# Side-chain swaps in a nanobody against a streptococcal XRE family protein

The target is a putative XRE family transcriptional regulator from Streptococcus, or possibly one domain of it.

Target sequence: MALDQFVAERIQTLRKDFHLTQEQLAEAAGLDVSSIAKIERGERSNIKVNTLEKIVDAFGLSMSTFFQQHVHDKDENASNDLSFEKFQKTLLRLSPEKRKEYLKLFEAIVNVESMQY

Starting nanobody: EVQLVESGGGLVQPGGSLTLSCAASGFISRPGWEAWYRQAPGKKRELVAGILGGRVTSYDDSVKGRFTISRDNAKNSVYLQMNSLRAEDTAVYYCARVVERGFRSHLKVWGQGTLVTVSS

Here is the predicted structure of the unmutated complex.
Amino acid sequence: MALDQFVAERIQTLRKDFHLTQEQLAEAAGLDVSSIAKIERGERSNIKVNTLEKIVDAFGLSMSTFFQQHVHDKDENASNDLSFEKFQKTLLRLSPEKRKEYLKLFEAIVNVESMQY
Amino acid sequence: EVQLVESGGGLVQPGGSLTLSCAASGFISRPGWEAWYRQAPGKKRELVAGILGGRVTSYDDSVKGRFTISRDNAKNSVYLQMNSLRAEDTAVYYCARVVERGFRSHLKVWGQGTLVTVSS
């Protein structure tokens, strides 16, 4: 999926999930309504980063969360999110020193850039 | 952990008024999406009113002109003013917020619900 198509679909999905019109989202983001409409229709393939930031901020999300494929796949996303949260709670029961040691090991295994805690 | 607590429900006569409040604890960030939903017996939970970014409001058609959602930023609380109540407004009312949980995820957090009964 092309990035502009992903952005258009993600914005529309969130807007509809929050029961907002394009006009209401535009107002919250400080944009004109034609900008939201063009983005959602895919007519603006070259969205400025600052424009996207205003929209994402209006939803109350971080940019990283916005780009996460969180498509209300209730079985997969709900299960994965709960499992990750449970794992975090388990790690928090450890001493800080032991937790740090395990996190270094896990990062080496999954080759993930730093997870800040 | 974010927890939401509703209050203000009760028994009221048709045409009466109630104010629901939703207090959040544990998490205070930017407001994002905050809303009231309701669920009548045997029905699915439906949106009543929402507020985005503490400013932009949205209402179900069945409550427009009668209900008002608002936010108190200082108390991090959301309110639903319900006027001209009708029997069909009888339901358990839930508040909800979208919060970011950890890196790269978000979820909708729900309160326990408060019962509103409109009966003569």

The site on the target spans helices and adjoining loops, mixing hydrophobic residues such as Leu14, Phe18, Leu20 and Leu61 with polar ones such as Asp17, His19, Asp57, Ser62 and Thr65.

Nobody has measured binding here: all structures and outcomes come from computer prediction. Each mutant is built on the best design so far, the current lead, and compared with it. The starting nanobody has no reliable docking position, so its contacts are unknown.

## 1. G32D and R101Y

Binder Gly32 in CDR1 becomes aspartate, and Arg101 in CDR3 becomes tyrosine. According to the prediction, the pair makes the binder worse at holding the target, and it is dropped. The mutant cannot be placed reliably either. Both swaps make the binder more negative, which might suit a site bearing acidic residues poorly.

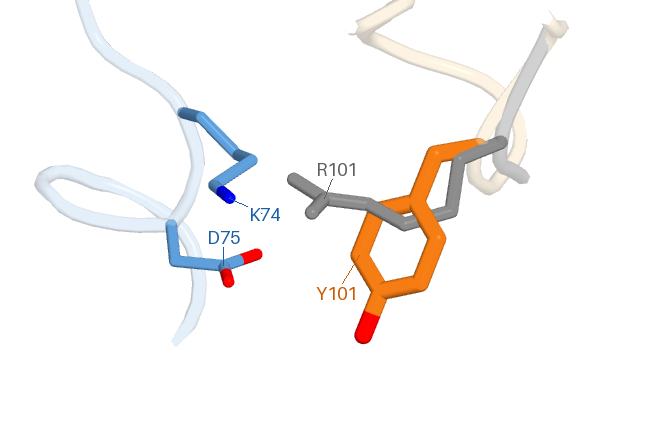
R101Y near target Lys74 and Asp75, with the old binder laid onto the new pose, the old side chain gray, the new one orange and target residues blue. Dashes in these pictures mark polar contacts in a single prediction; the discussion ignores those that don't recur across predictions.

## 2. H106Y

His106 in the binder's CDR3 becomes tyrosine. Put simply, the mutant is predicted to stick about as before, so the lead stays. It does dock, with Tyr106 against target Leu14, Leu61 and Thr65. An aromatic ring plausibly suits that largely nonpolar patch, but the contacts bring no clear gain in this background.

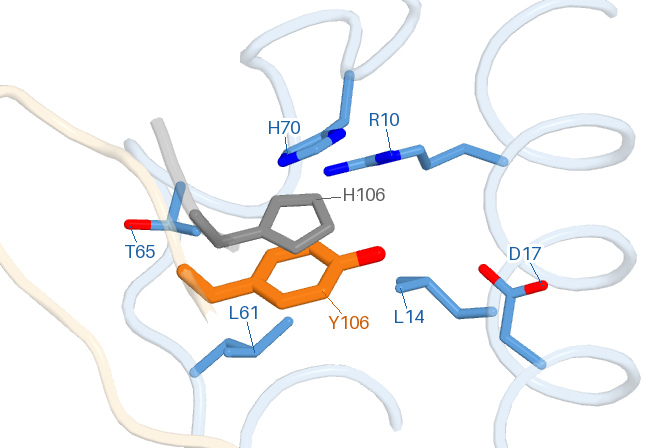
H106Y among target Arg10, Leu14, Asp17, Leu61, Thr65 and His70.

## 3. R101Q and F103L

These CDR3 swaps remove the charge of binder Arg101 and the ring of Phe103. With both present, the binder's hold is expected to stay about level, and neither is kept. The docking remains uncertain, so there are no contacts to interpret.

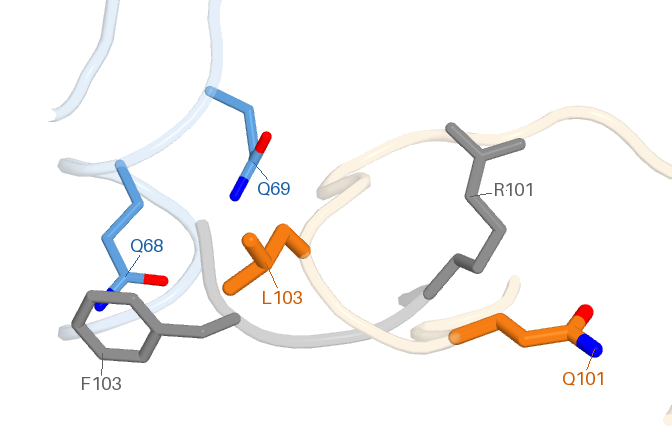
R101Q and F103L near target Gln68 and Gln69, with the old binder laid onto the new pose.

## 4. L107V

Binder Leu107 in CDR3 shortens to valine, which is still hydrophobic. This mutant is modelled to bind about as tightly as the current lead and is set aside. It has no dependable pose, though a neutral result is unsurprising for so conservative a swap.

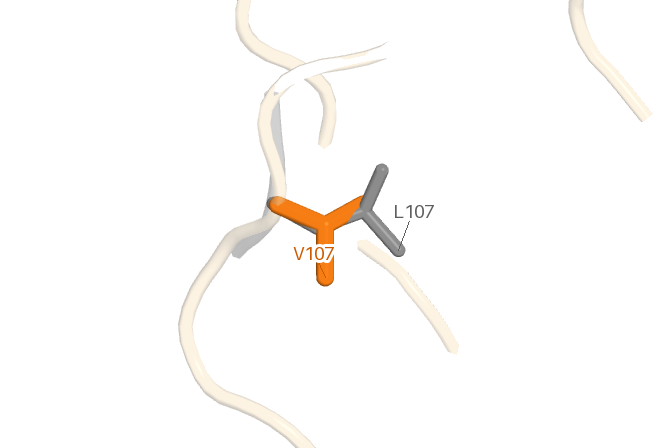
L107V, with the old binder laid onto the new pose and no target residue close enough to draw.

## 5. R104W

A bulky tryptophan replaces binder Arg104 in CDR3. The prediction has the binder no better or worse at holding the target, so arginine stays. The mutant finds no settled position, and extra aromatic surface here apparently offers little.

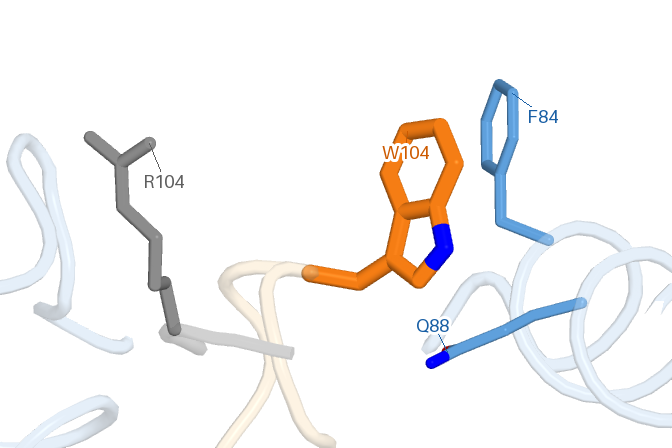
R104W near target Phe84 and Gln88, with the old binder laid onto the new pose.

## 6. L52Q

Leu52 in the binder's CDR2 becomes glutamine, similar in size but polar. In short, L52Q is predicted to make the binder stick less tightly, and leucine stays. No trustworthy contacts are available, but one reading is that this position needs a nonpolar side chain.

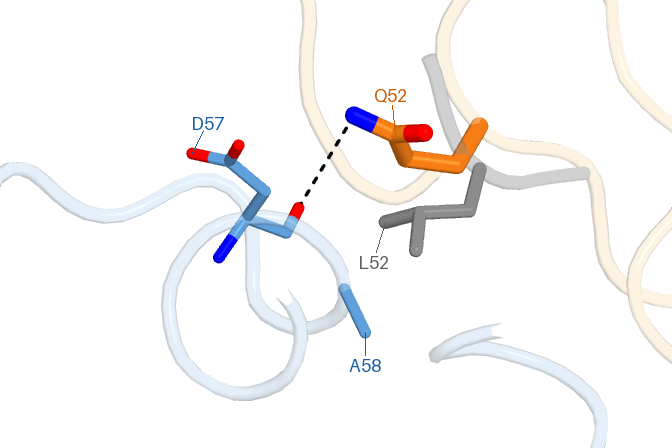
L52Q near target Asp57 and Ala58, with the old binder laid onto the new pose.

## 7. R30Q and H106T

Binder Arg30 in CDR1 becomes glutamine, and His106 becomes the smaller threonine. With these swaps in place, the computed hold remains much the same, and the lead is unchanged. The placement is still unresolved, and the result cannot distinguish two harmless swaps from two that cancel.

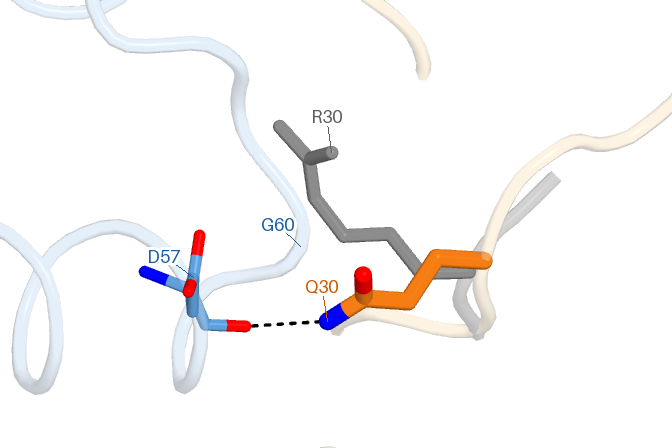
R30Q near target Asp57 and Gly60, with the old binder laid onto the new pose.

## 8. S105Q

Binder Ser105 in CDR3 lengthens to glutamine. The mutant is expected to bind about as tightly as the current lead and is not carried forward. Without a credible pose, there is no sign that the longer polar side chain reaches a useful partner.

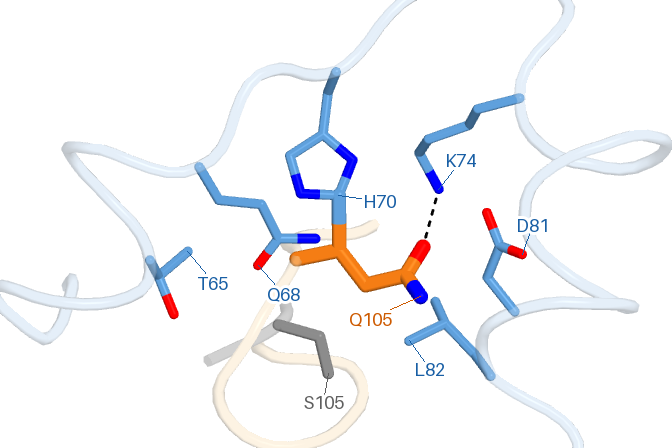
S105Q with target Thr65, Gln68, His70, Lys74, Asp81 and Leu82.

## 9. G53D and R55S

In the binder's CDR2, Gly53 becomes aspartate and Arg55 becomes serine. According to the prediction, the binder gets worse at holding the target, so both are dropped. The docking is too uncertain to explain this. Lost glycine flexibility or a more negative loop near target Glu27 and Asp57 could contribute.

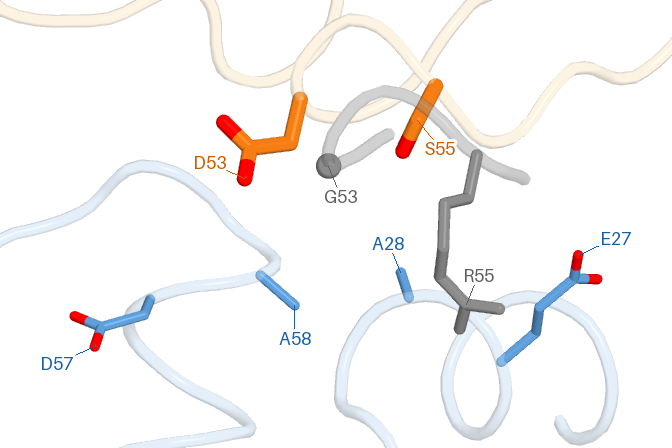
G53D and R55S with target Glu27, Ala28, Asp57 and Ala58.

## 10. W33M and V56D

Binder Trp33 in CDR1 becomes methionine, and Val56 in CDR2 becomes aspartate. Put simply, the modelled binder sticks less tightly, and the lead stays. No firm pose emerges. Removing a large ring and adding a charge could each cost hydrophobic packing, but their effects cannot be separated.

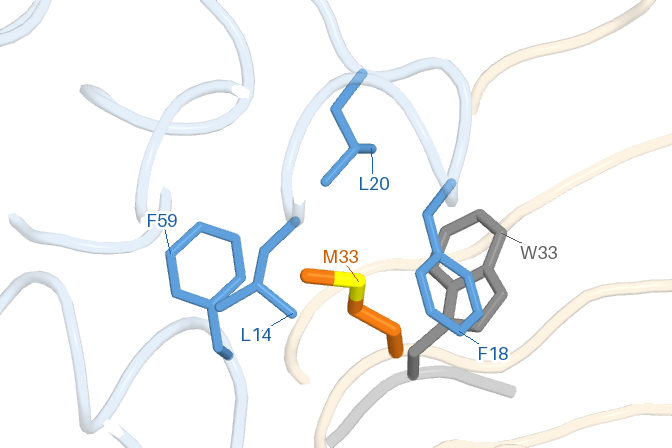
W33M with target Leu14, Phe18, Leu20 and Phe59.

## 11. E100D and S105G

In CDR3, binder Glu100 shortens by one carbon and Ser105 loses its side chain. Provided both swaps are present, the binder's hold is predicted to tighten, and this mutant becomes the current lead.

It has a defined pose. Binder Asp100 rests against target Leu61 and Thr65, hydrogen bonding to the Ser62 backbone and the Ser62 and Thr65 side chains. Binder Gly105 only grazes target Thr65, Gln68 and His70. The shorter acid may sit at the right distance for these bonds, while glycine may let the loop bend into place. Neither swap can be credited alone.

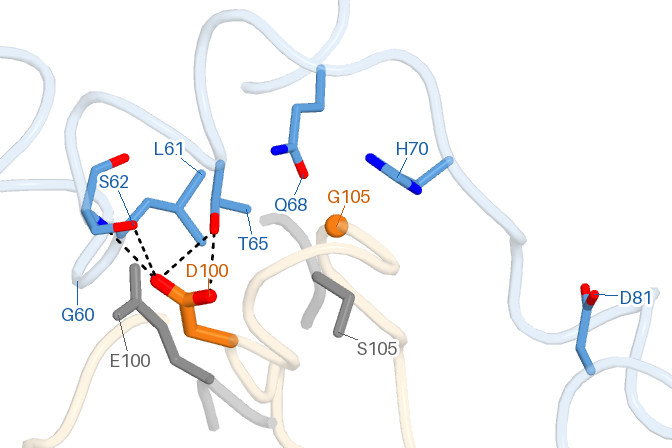
E100D and S105G with target Gly60, Leu61, Ser62, Thr65, Gln68 and His70.

## 12. G32F and L52K

Binder Gly32, which just brushes target Phe59 and Gly60, becomes phenylalanine. Binder Leu52, nestled against target Leu20, Ala28 and Ala58, becomes lysine. This mutant is predicted to bind less tightly than the current lead and is discarded. It no longer docks reliably. A charge in that hydrophobic patch is a plausible cause, consistent with L52Q, though the new ring could also crowd the interface.

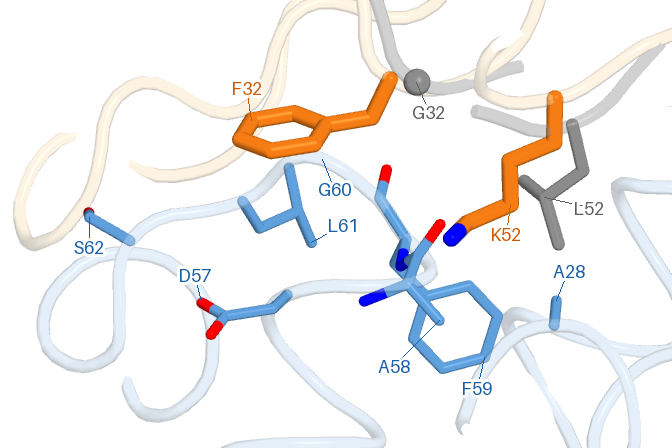
G32F and L52K near target Ala28, Ala58, Phe59 and Gly60, with the mutant laid onto the earlier design's pose.

## 13. H106Y

Binder His106, which now lies against target Leu61, again becomes tyrosine. According to the prediction, this makes the binder better at holding the target, and the swap joins the lead.

Tyr106 contacts target Leu14, Leu61 and Val71 and hydrogen bonds to Asp17. Elsewhere, binder framework Tyr37 gains a hydrogen bond to target His19. The larger ring probably covers the nonpolar patch more fully. Since the same swap is neutral in mutant 2, its value seems to depend on the CDR3 that carries Asp100 and Gly105.

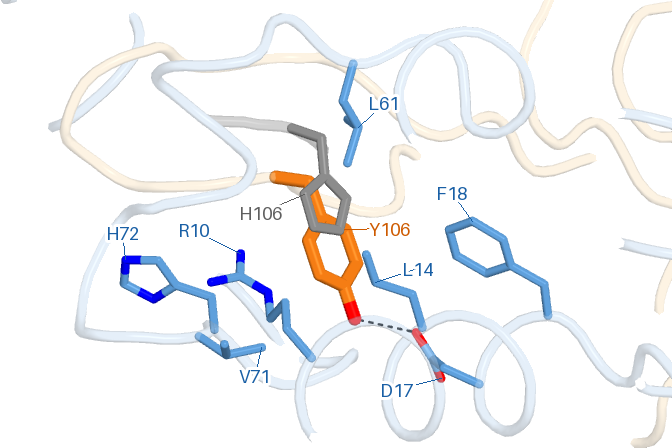
H106Y among target Leu14, Asp17, Phe18, Leu61 and Val71.

## 14. K108W

Binder Lys108 in CDR3, which forms a salt bridge with target Asp17, becomes tryptophan. Put simply, K108W is predicted to make the binder stick far more tightly, and it is carried forward.

Trp108 lies against target Phe18, which binder Leu52 now reaches too. Besides the salt bridge, the binder gives up the Tyr106 hydrogen bond to target Asp17 and the Trp33 contact with target Leu20. Burying the phenyl ring likely outweighs these losses, since polar pairings at a surface must compete with water.

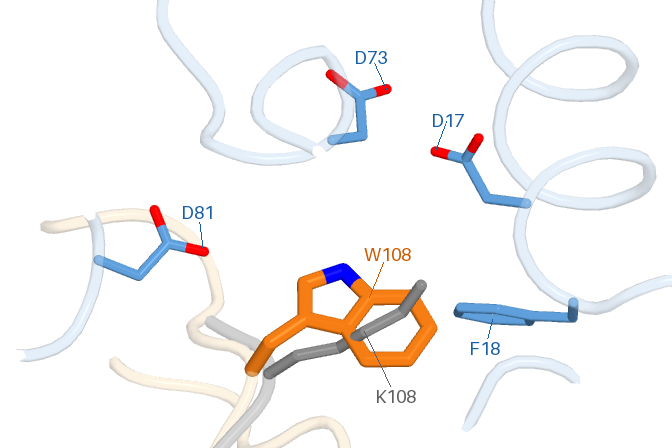
K108W near target Asp17, Phe18, Asp73 and Asp81, with the old binder laid onto the new pose.

## 15. L52H

Binder Leu52, in contact with target Phe18, Leu20, Ala58 and Phe59, becomes histidine. With L52H present, the hold is expected to loosen, so leucine stays.

The pose shifts, and His52 meets target Asp57 and Gly60 instead. Binder Arg30 loses its salt bridge to target Asp57 and its hydrogen bond to the Leu61 backbone. New polar links, including a salt bridge from binder Arg101 to target Asp81, apparently fail to compensate. As with glutamine and lysine, a more polar residue seems ill suited to this hydrophobic cluster.

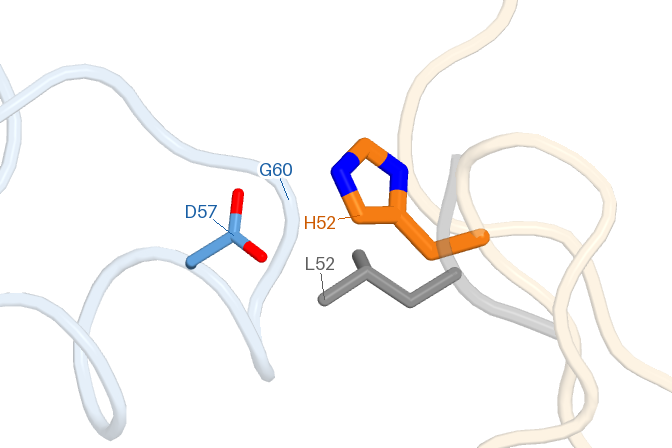
L52H near target Asp57 and Gly60, with the old binder laid onto the new pose.

## 16. D100L and L107N

Binder Asp100, hydrogen bonded to target Ser62 and Thr65, becomes leucine. Binder Leu107, which has no consistent target contact, becomes asparagine. The mutant is computed to bind far less tightly than the current lead and is dropped.

Leu100 still touches target Leu61 and Thr65, but its side chain cannot hydrogen bond. Asn107 merely skims target His72, and binder Arg55 gains a hydrogen bond to the target's Glu27 backbone. Losing the aspartate's bonds is the likeliest cause, although L107N may share the blame.

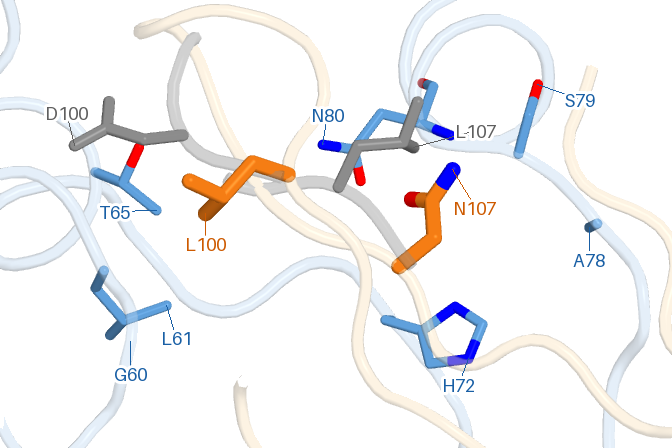
D100L and L107N with target Gly60, Leu61, Thr65 and His72.

## 17. T57Q

Binder Thr57 in CDR2, whose backbone hydrogen bonds to target Gln24, becomes glutamine. The prediction leaves the binder no better or worse at holding the target, and threonine stays. Gln57 makes the same bond, which probably explains the tolerance: the contact belongs to the main chain.

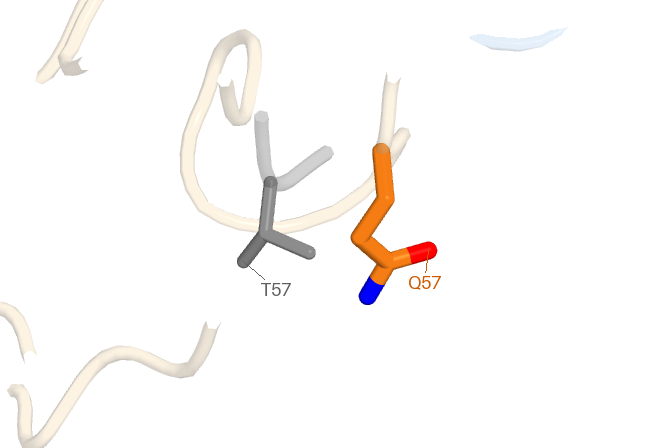
T57Q, with no target residue close enough to draw.

## 18. F103L

Binder Phe103, whose backbone hydrogen bonds to target Gln68, becomes leucine. In short, the binder is predicted to stick about as before, and the lead is unchanged. Leu103 makes only glancing contact with Gln68, suggesting that neither the ring nor that bond matters much, in line with mutant 3.

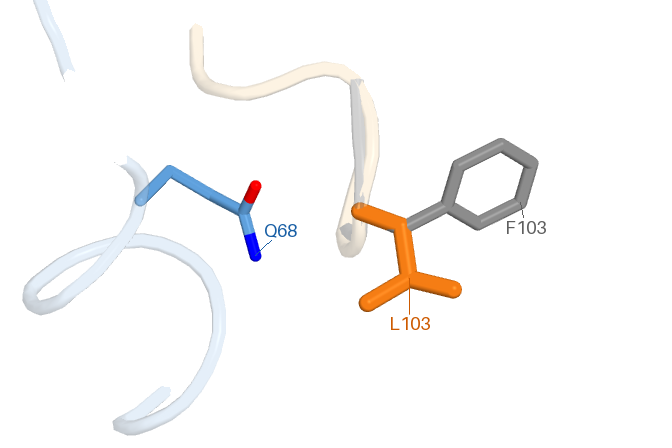
F103L near target Gln68, with the old binder laid onto the new pose.

## What this target wants from a binder

The best design is mutant 14, carrying E100D, S105G, H106Y and K108W. Its predicted binding is far better than the start's, and its interface is modelled with moderate confidence.

Final sequence: EVQLVESGGGLVQPGGSLTLSCAASGFISRPGWEAWYRQAPGKKRELVAGILGGRVTSYDDSVKGRFTISRDNAKNSVYLQMNSLRAEDTAVYYCARVVDRGFRGYLWVWGQGTLVTVSS

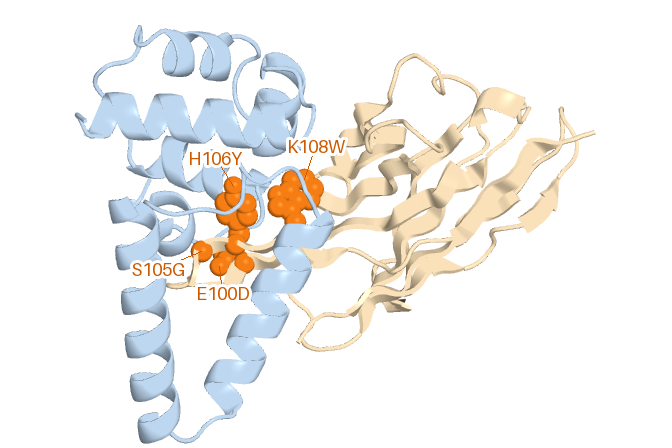
The whole final complex, with the target pale blue, the binder pale orange and side chains that differ from the start as orange spheres.

The predictions favor hydrophobic cover for target Phe18, supplied by binder Trp108 and Leu52 alongside Trp33 and Val98. Position 108 does much better with a large aromatic than with a salt-bridging lysine. They also favor a short acid at binder position 100, facing target Ser62 and Thr65, together with glycine at 105. In that setting, tyrosine at 106 helps, lying over target Leu14, Leu61, Thr65 and Val71.

Around this core, binder Arg30 pairs with target Asp57, and framework Tyr37 and Leu47 meet target His19, though no mutant isolates their worth. Binder positions 57 and 103 tolerate the swaps tried.

The predictions argue against polar or charged residues at binder position 52. With less certainty, because those swaps come in pairs, they also argue against a nonpolar residue at 100 and against adding aspartate at 32, 53 or 56.